Side-chain recognition between a nanobody and HypA

The target is the bacterial hydrogenase maturation factor HypA: MHELSIVSGIVESVLDFVEAREIKKVLGVRLAVGELTHLEIEQLQFCYTALVEQTAVQGSTLEVDVVPARVSCPHCLYEGLPKYWEDALSMAPVPTLQCPQCGKATEATQGHECAIKTIKYVT

The starting binder is a nanobody of 117 residues: EVQLVESGGGLVQPGRSLTLSCAASGSISPLSVLGWYRQAPGKQRELVAAIAKGVIDYADSVKGRFTISRDNAKNSIYLQMNSLRPEDTALYYCARIATFGNPEQYWGQGTQVTVSS

The site on HypA is mostly helical, formed by residues from Leu4 to Asp16 and from Phe46 to Leu51. Strand residues Cys114 to Ile116 and loop residues Met1, Glu53 and Thr55 complete it. The nanobody presents three loops, CDR1 to CDR3, and is numbered sequentially rather than by an antibody scheme.

Each round makes one or two substitutions in the baseline, the best design up to that point. All structures and effects described here are predictions from a model, untested by experiment.

Round 1. Together, V55S in CDR2 and I97L in CDR3 are expected to weaken the complex greatly. In the baseline, Val55 rests against HypA Leu4, while Ile97 only grazes HypA Ser5. The variant has no reliably modelled binding position. Placing a polar serine beside the leucine plausibly costs hydrophobic contact, but the two effects cannot be separated. Neither substitution is kept.

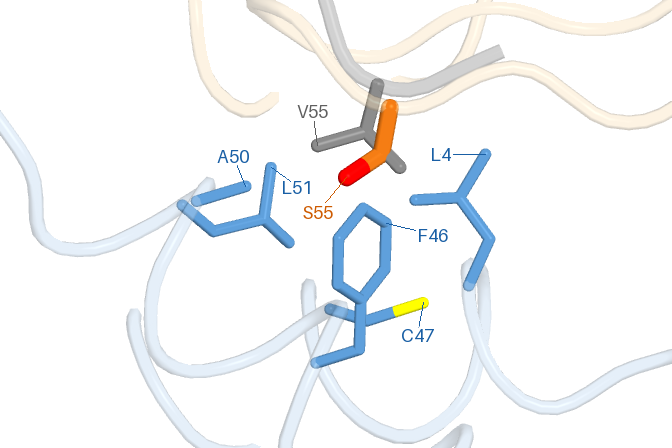
V55S near HypA Leu4, Phe46 and Leu51, with the old side chain in gray, the new one in orange and target residues in blue. Each close-up shows one of several predicted models, with close polar atoms joined by dashes; the text goes by what most predictions agree on, which may be fewer bonds.

Round 2. With S29T in CDR1, binding is expected to increase relative to the baseline. Serine and threonine both make only marginal contact with HypA Glu12, so the contacts do not explain the gain. The branched threonine may help shape the loop. S29T is carried forward.

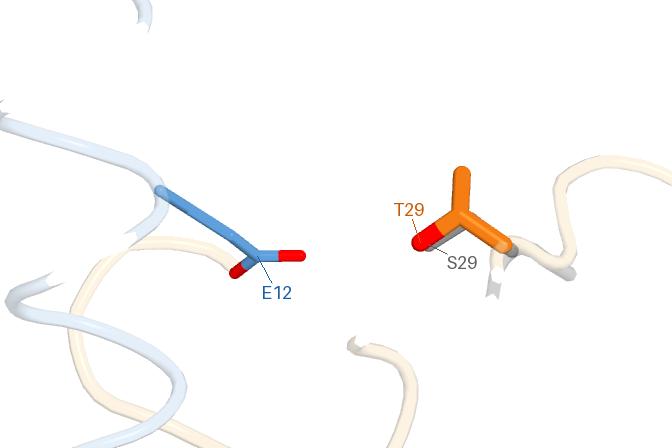
S29T beside HypA Glu12.

Round 3. According to the prediction, F100M in CDR3 makes the nanobody no better or worse at holding HypA. Both side chains lie against target Gly9. Glycine leaves an open patch on a helix, which a flexible methionine apparently covers about as well as a ring does. Phe100 stays.

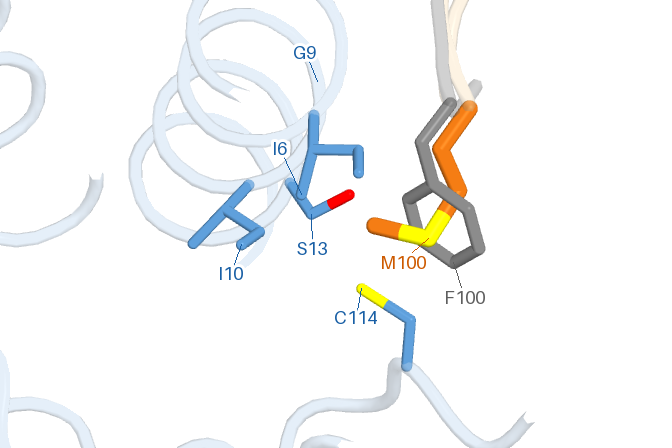
F100M near HypA Ile6, Gly9 and Ile10.

Round 4. One would expect the L31S variant, altered in CDR1, to bind far more weakly than the baseline. Leu31 nestles against HypA Val11, Glu12 and Leu51, and its backbone hydrogen-bonds to target Ser8. With serine, the nanobody cannot be placed with confidence. The likely cause is the loss of a nonpolar side chain that spans both helical segments. Leu31 is retained.

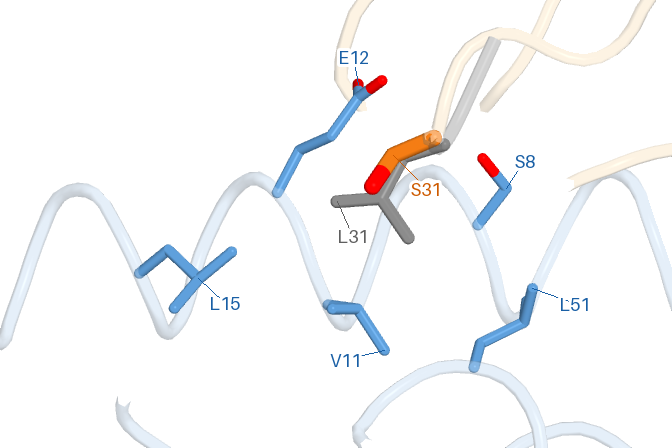
L31S among HypA Ser8, Val11, Glu12 and Leu51.

Round 5. The pairing of K53Q in CDR2 with F100H is expected to weaken the complex. Lys53 leans on HypA Leu51 and hydrogen-bonds to the target backbone at Leu51 and Glu53. Glutamine keeps the packing but only the bond to Glu53. His100 merely brushes target Ser5 and Gly9, where phenylalanine covers Gly9, and binder Ala52 loses its contact with HypA Leu4. Either substitution could be responsible, and both are dropped.

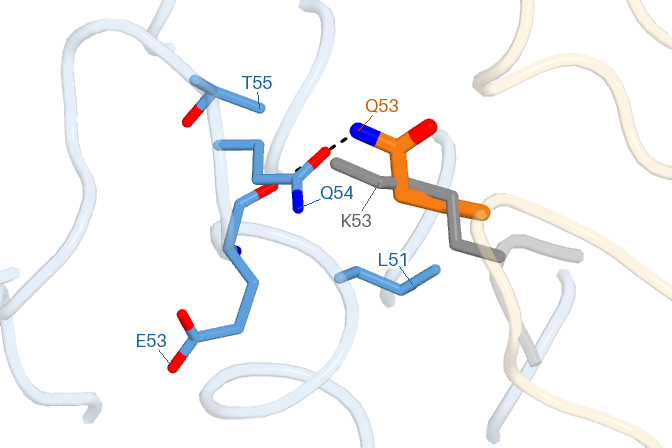
K53Q near HypA Leu51 and Glu53.

Round 6. Once L31N is introduced, binding is expected to fall far below that of the baseline. No dependable arrangement replaces the one in which Leu31 meets HypA Val11, Glu12 and Leu51. Asparagine is closer to leucine in size than serine is, which suggests that this position needs nonpolar character as well as bulk. The baseline is unchanged.

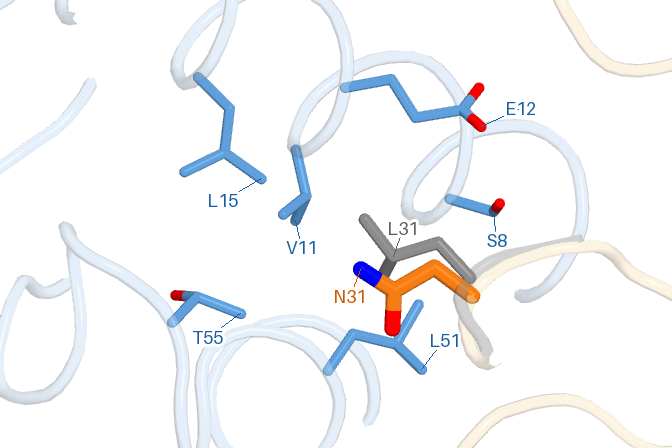
L31N, overlaid on the baseline's pose, among HypA Val11, Glu12 and Leu51.

Round 7. In the prediction, N102S in CDR3 leaves the nanobody's hold on HypA about the same. Asn102 hydrogen-bonds to target Glu12, which the shorter serine scarcely reaches. That bond seems to contribute little, perhaps because water can satisfy the same groups. Asn102 remains.

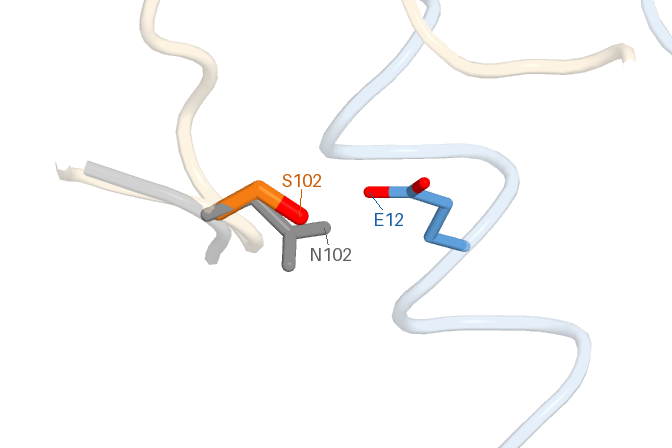
N102S beside HypA Glu12.

Round 8. A variant carrying T29N and the CDR2 substitution A50I would be expected to bind more weakly. Both positions nevertheless gain contact. Asn29 hydrogen-bonds to HypA Glu12, and Ile50 presses on target Met1 and Leu4, where alanine only skims Leu4. Meanwhile, binder framework residue Leu47 loses its packing on Met1, and binder Asp57 loses its hydrogen bond to the Met1 backbone. The larger isoleucine may displace the target's N-terminus, although its effect is not isolated. Neither substitution is kept.

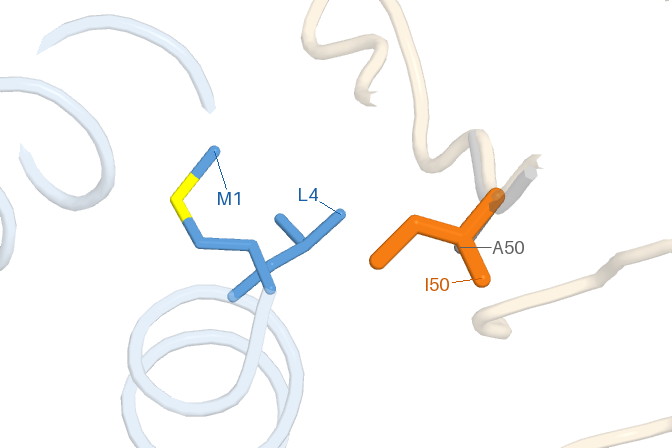
A50I near HypA Met1 and Leu4.

Round 9. V33L in CDR1, combined with V55W, is expected to weaken the complex severely. Both valines sit against HypA Leu4, and Val55 also meets target Leu51. The variant yields no trustworthy model of the complex. Both replacements are still hydrophobic but larger, so crowding around Leu4 by one or both is a reasonable inference. The valines stay.

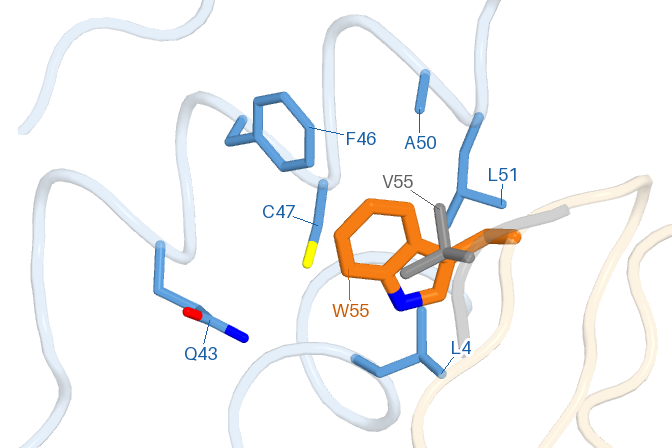
V55W near HypA Leu4, Phe46 and Leu51.

Round 10. With L31F and the CDR2 substitution D57R, binding is expected to stay about level with the baseline. Phe31 preserves the backbone bond to HypA Ser8 and the contacts with Val11 and Glu12, reaching Leu15 in place of Leu51. Arg57 lies along target Met1 and Leu4 but lacks the aspartate's hydrogen bond to Met1. In addition, binder Thr29 bonds to HypA Glu12, and binder Phe100 meets HypA Cys114. Position 31 appears to accept another large hydrophobic residue, though the two substitutions may offset each other. Neither is adopted.

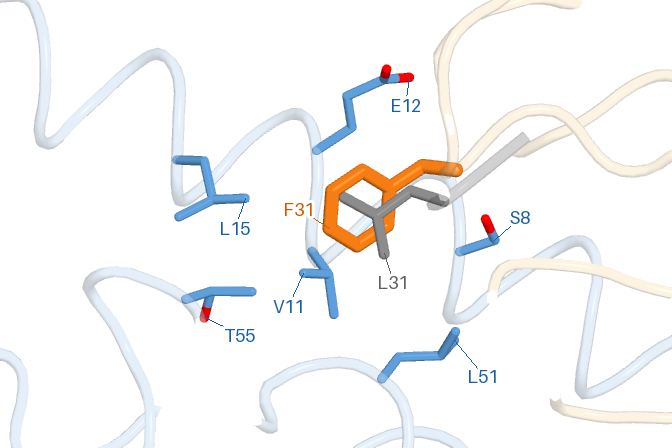
L31F among HypA Val11, Glu12, Leu15 and Leu51.

Round 11. According to the prediction, T99R and F100Y in CDR3 make the nanobody better at holding HypA. Thr99 rests only on target Ser5, whereas arginine extends along Ser5, Ser8, Gly9 and Glu12, with a hydrogen bond to Ser8 and a salt bridge to Glu12. Tyr100 still covers target Gly9, adds Ile6, Ile10, Ala115 and Ile116, and hydrogen-bonds to the Ile116 backbone. Binder Asn102 loses its bond to Glu12. This round alone cannot apportion the gain, and both substitutions enter the baseline.

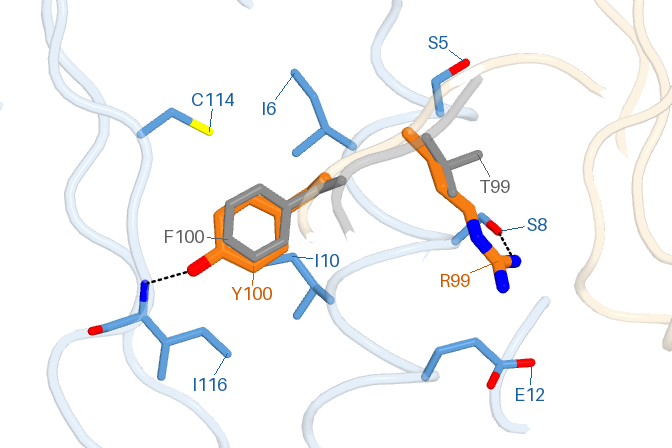
T99R and F100Y with HypA Ser5, Ile6, Ser8, Ile10, Glu12 and Ile116.

Round 12. One would expect the Y100T variant to bind more weakly than the new baseline. Threonine makes only glancing contact with HypA Ser5, Ile6, Gly9 and Ile10, and gives up the contacts with Ala115 and Ile116. It has a hydroxyl group, but presumably lacks the length and surface to link helix and strand. Tyr100 is retained.

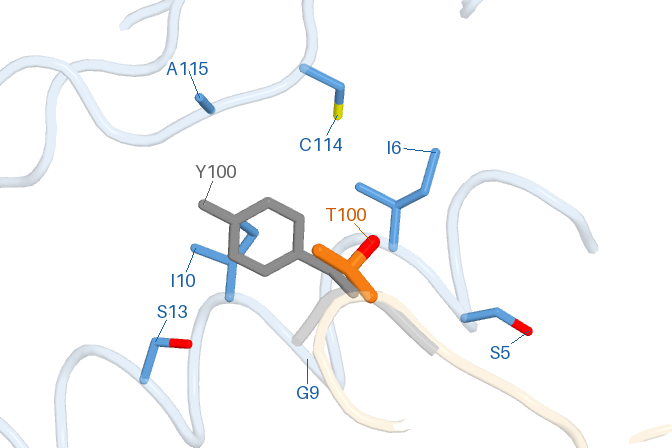
Y100T near HypA Ile6, Gly9, Ile10 and Ala115.

Round 13. With N102R, binding is expected to rise above that of the baseline. Asn102 by now has no persistent partner on the target, whereas arginine forms salt bridges with HypA Glu12 and Asp16. These acids lie one helical turn apart, a spacing that suits a long, positively charged side chain. The pairing appears to outweigh the loss of contact between binder Arg99 and target Gly9. N102R is carried forward.

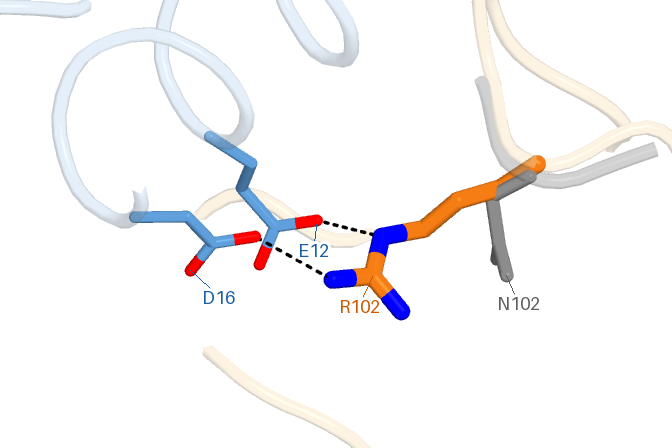
N102R with HypA Glu12 and Asp16.

Round 14. R102S is expected to weaken the complex. The salt bridges to HypA Glu12 and Asp16 disappear, and serine finds no lasting contact. Binder Arg99 settles against target Gly9 and Glu12, apparently without making up the difference. Since serine and asparagine perform alike in round 7, arginine's advantage probably lies in its charge and reach. Arg102 stays.

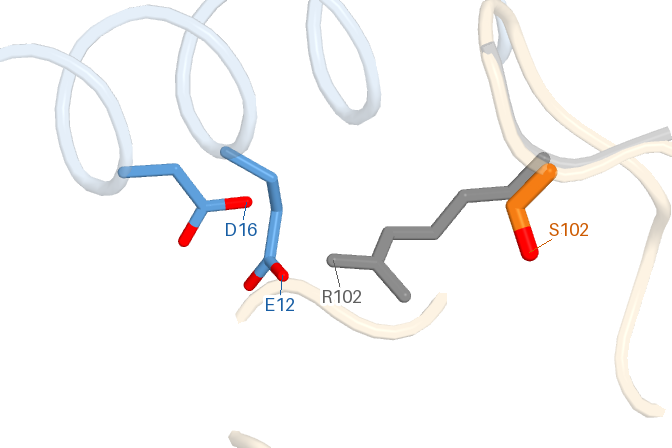
R102S with HypA Glu12 and Asp16.

Round 15. The prediction is that L31S together with K53M makes the nanobody far worse at holding HypA. Serine removes the side chain that meets target Val11, Glu12 and Leu51, and methionine lacks the amino group with which lysine can bond to the target backbone at Leu51 and Glu53. The variant's placement is uncertain. L31S alone has a similarly large effect in round 4, so little can be concluded about K53M. Both are set aside.

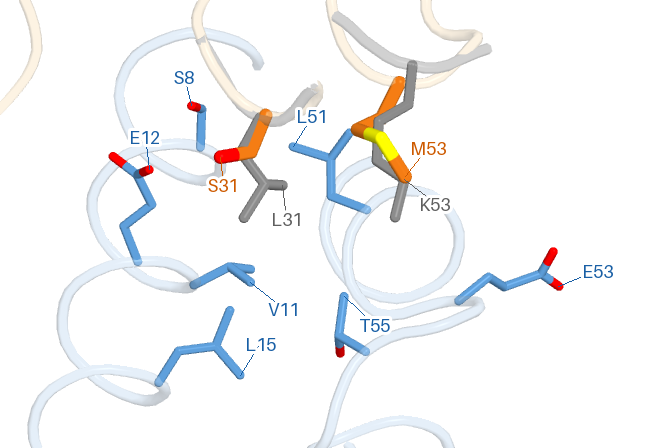
L31S and K53M, overlaid on the baseline's pose, near HypA Val11, Glu12, Leu51 and Glu53.

Round 16. The A52Y variant, altered in CDR2, would be expected to bind far more weakly. Ala52 sets its methyl group against HypA Leu4, a residue also contacted by binder Val33 and Val55. With tyrosine, no convincing bound arrangement emerges, most likely because the ring has no room there. Ala52 is kept.

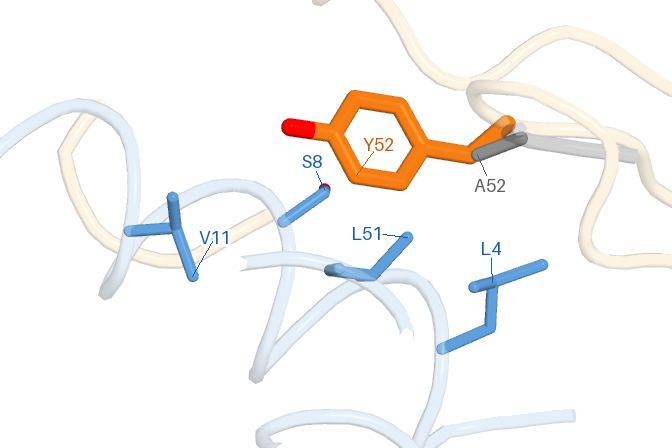
A52Y near HypA Leu4, Ser8, Val11 and Leu51.

Round 17. R99S is expected to leave the strength of the complex about unchanged. Serine keeps the contact with HypA Ser5 but loses the interactions with Ser8 and the salt bridge to Glu12, and binder Tyr100 slips away from target Cys114. The contacts do not explain why these losses cost so little, though binder Arg102 may make a second bridge to Glu12 redundant. The baseline keeps Arg99.

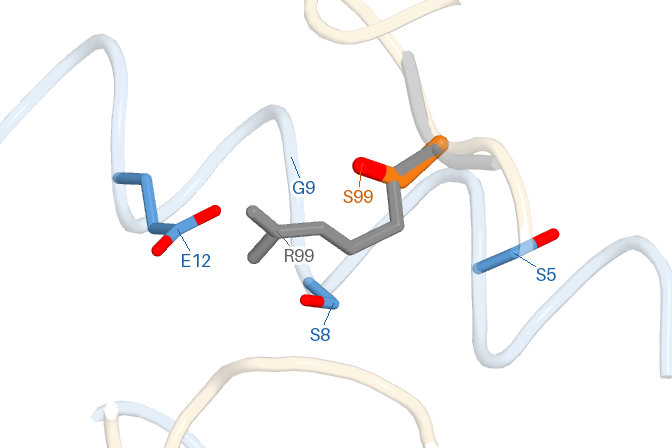
R99S near HypA Ser5, Ser8, Gly9 and Glu12.

The best design of the series is the baseline established in round 13. It carries S29T, T99R, F100Y and N102R, has a confidently modelled interface, and is predicted to bind far better than the starting nanobody.

Its sequence is: EVQLVESGGGLVQPGRSLTLSCAASGSITPLSVLGWYRQAPGKQRELVAAIAKGVIDYADSVKGRFTISRDNAKNSIYLQMNSLRPEDTALYYCARIARYGRPEQYWGQGTQVTVSS

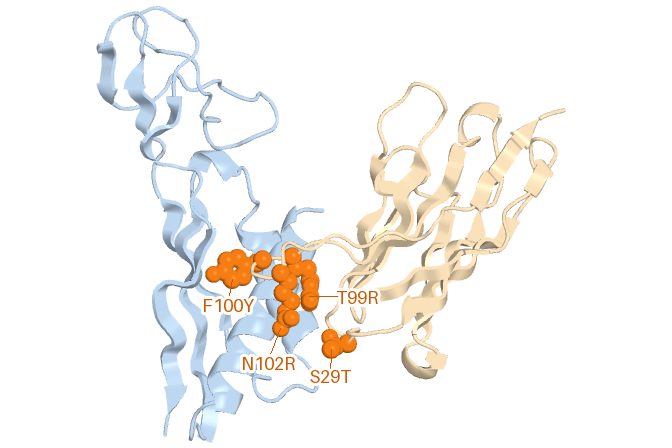
The final complex, with HypA in pale blue, the nanobody in pale orange and the side chains that differ from the start as orange spheres.

Against this site, the predictions favor a closely fitted hydrophobic center. Binder position 31 calls for a large nonpolar side chain against HypA Val11 and its neighbors: leucine serves, and phenylalanine is tolerated alongside D57R. Compact binder residues Val33, Ala52 and Val55 surround target Leu4. Nearby, the best design keeps Lys53 bonded to the target backbone at Leu51 and Glu53, and Leu47 and Asp57 against target Met1.

In CDR3, the predictions favor tyrosine at position 100, reaching from HypA Gly9 to the Ile116 backbone, and arginine at position 102, facing HypA Glu12 and Asp16. With these in place, position 99 accepts either arginine or serine. In CDR1, threonine is preferred to serine at position 29 for reasons that remain unclear, although it hydrogen-bonds to target Glu12 in the final model.

The predictions disfavor small polar residues at binder position 31, a bulky ring at 52, and short side chains at 100 and 102. Paired substitutions also caution against added bulk or polarity around HypA Leu4. An extra contact is not in itself a predicted gain, and should be weighed against those lost around it.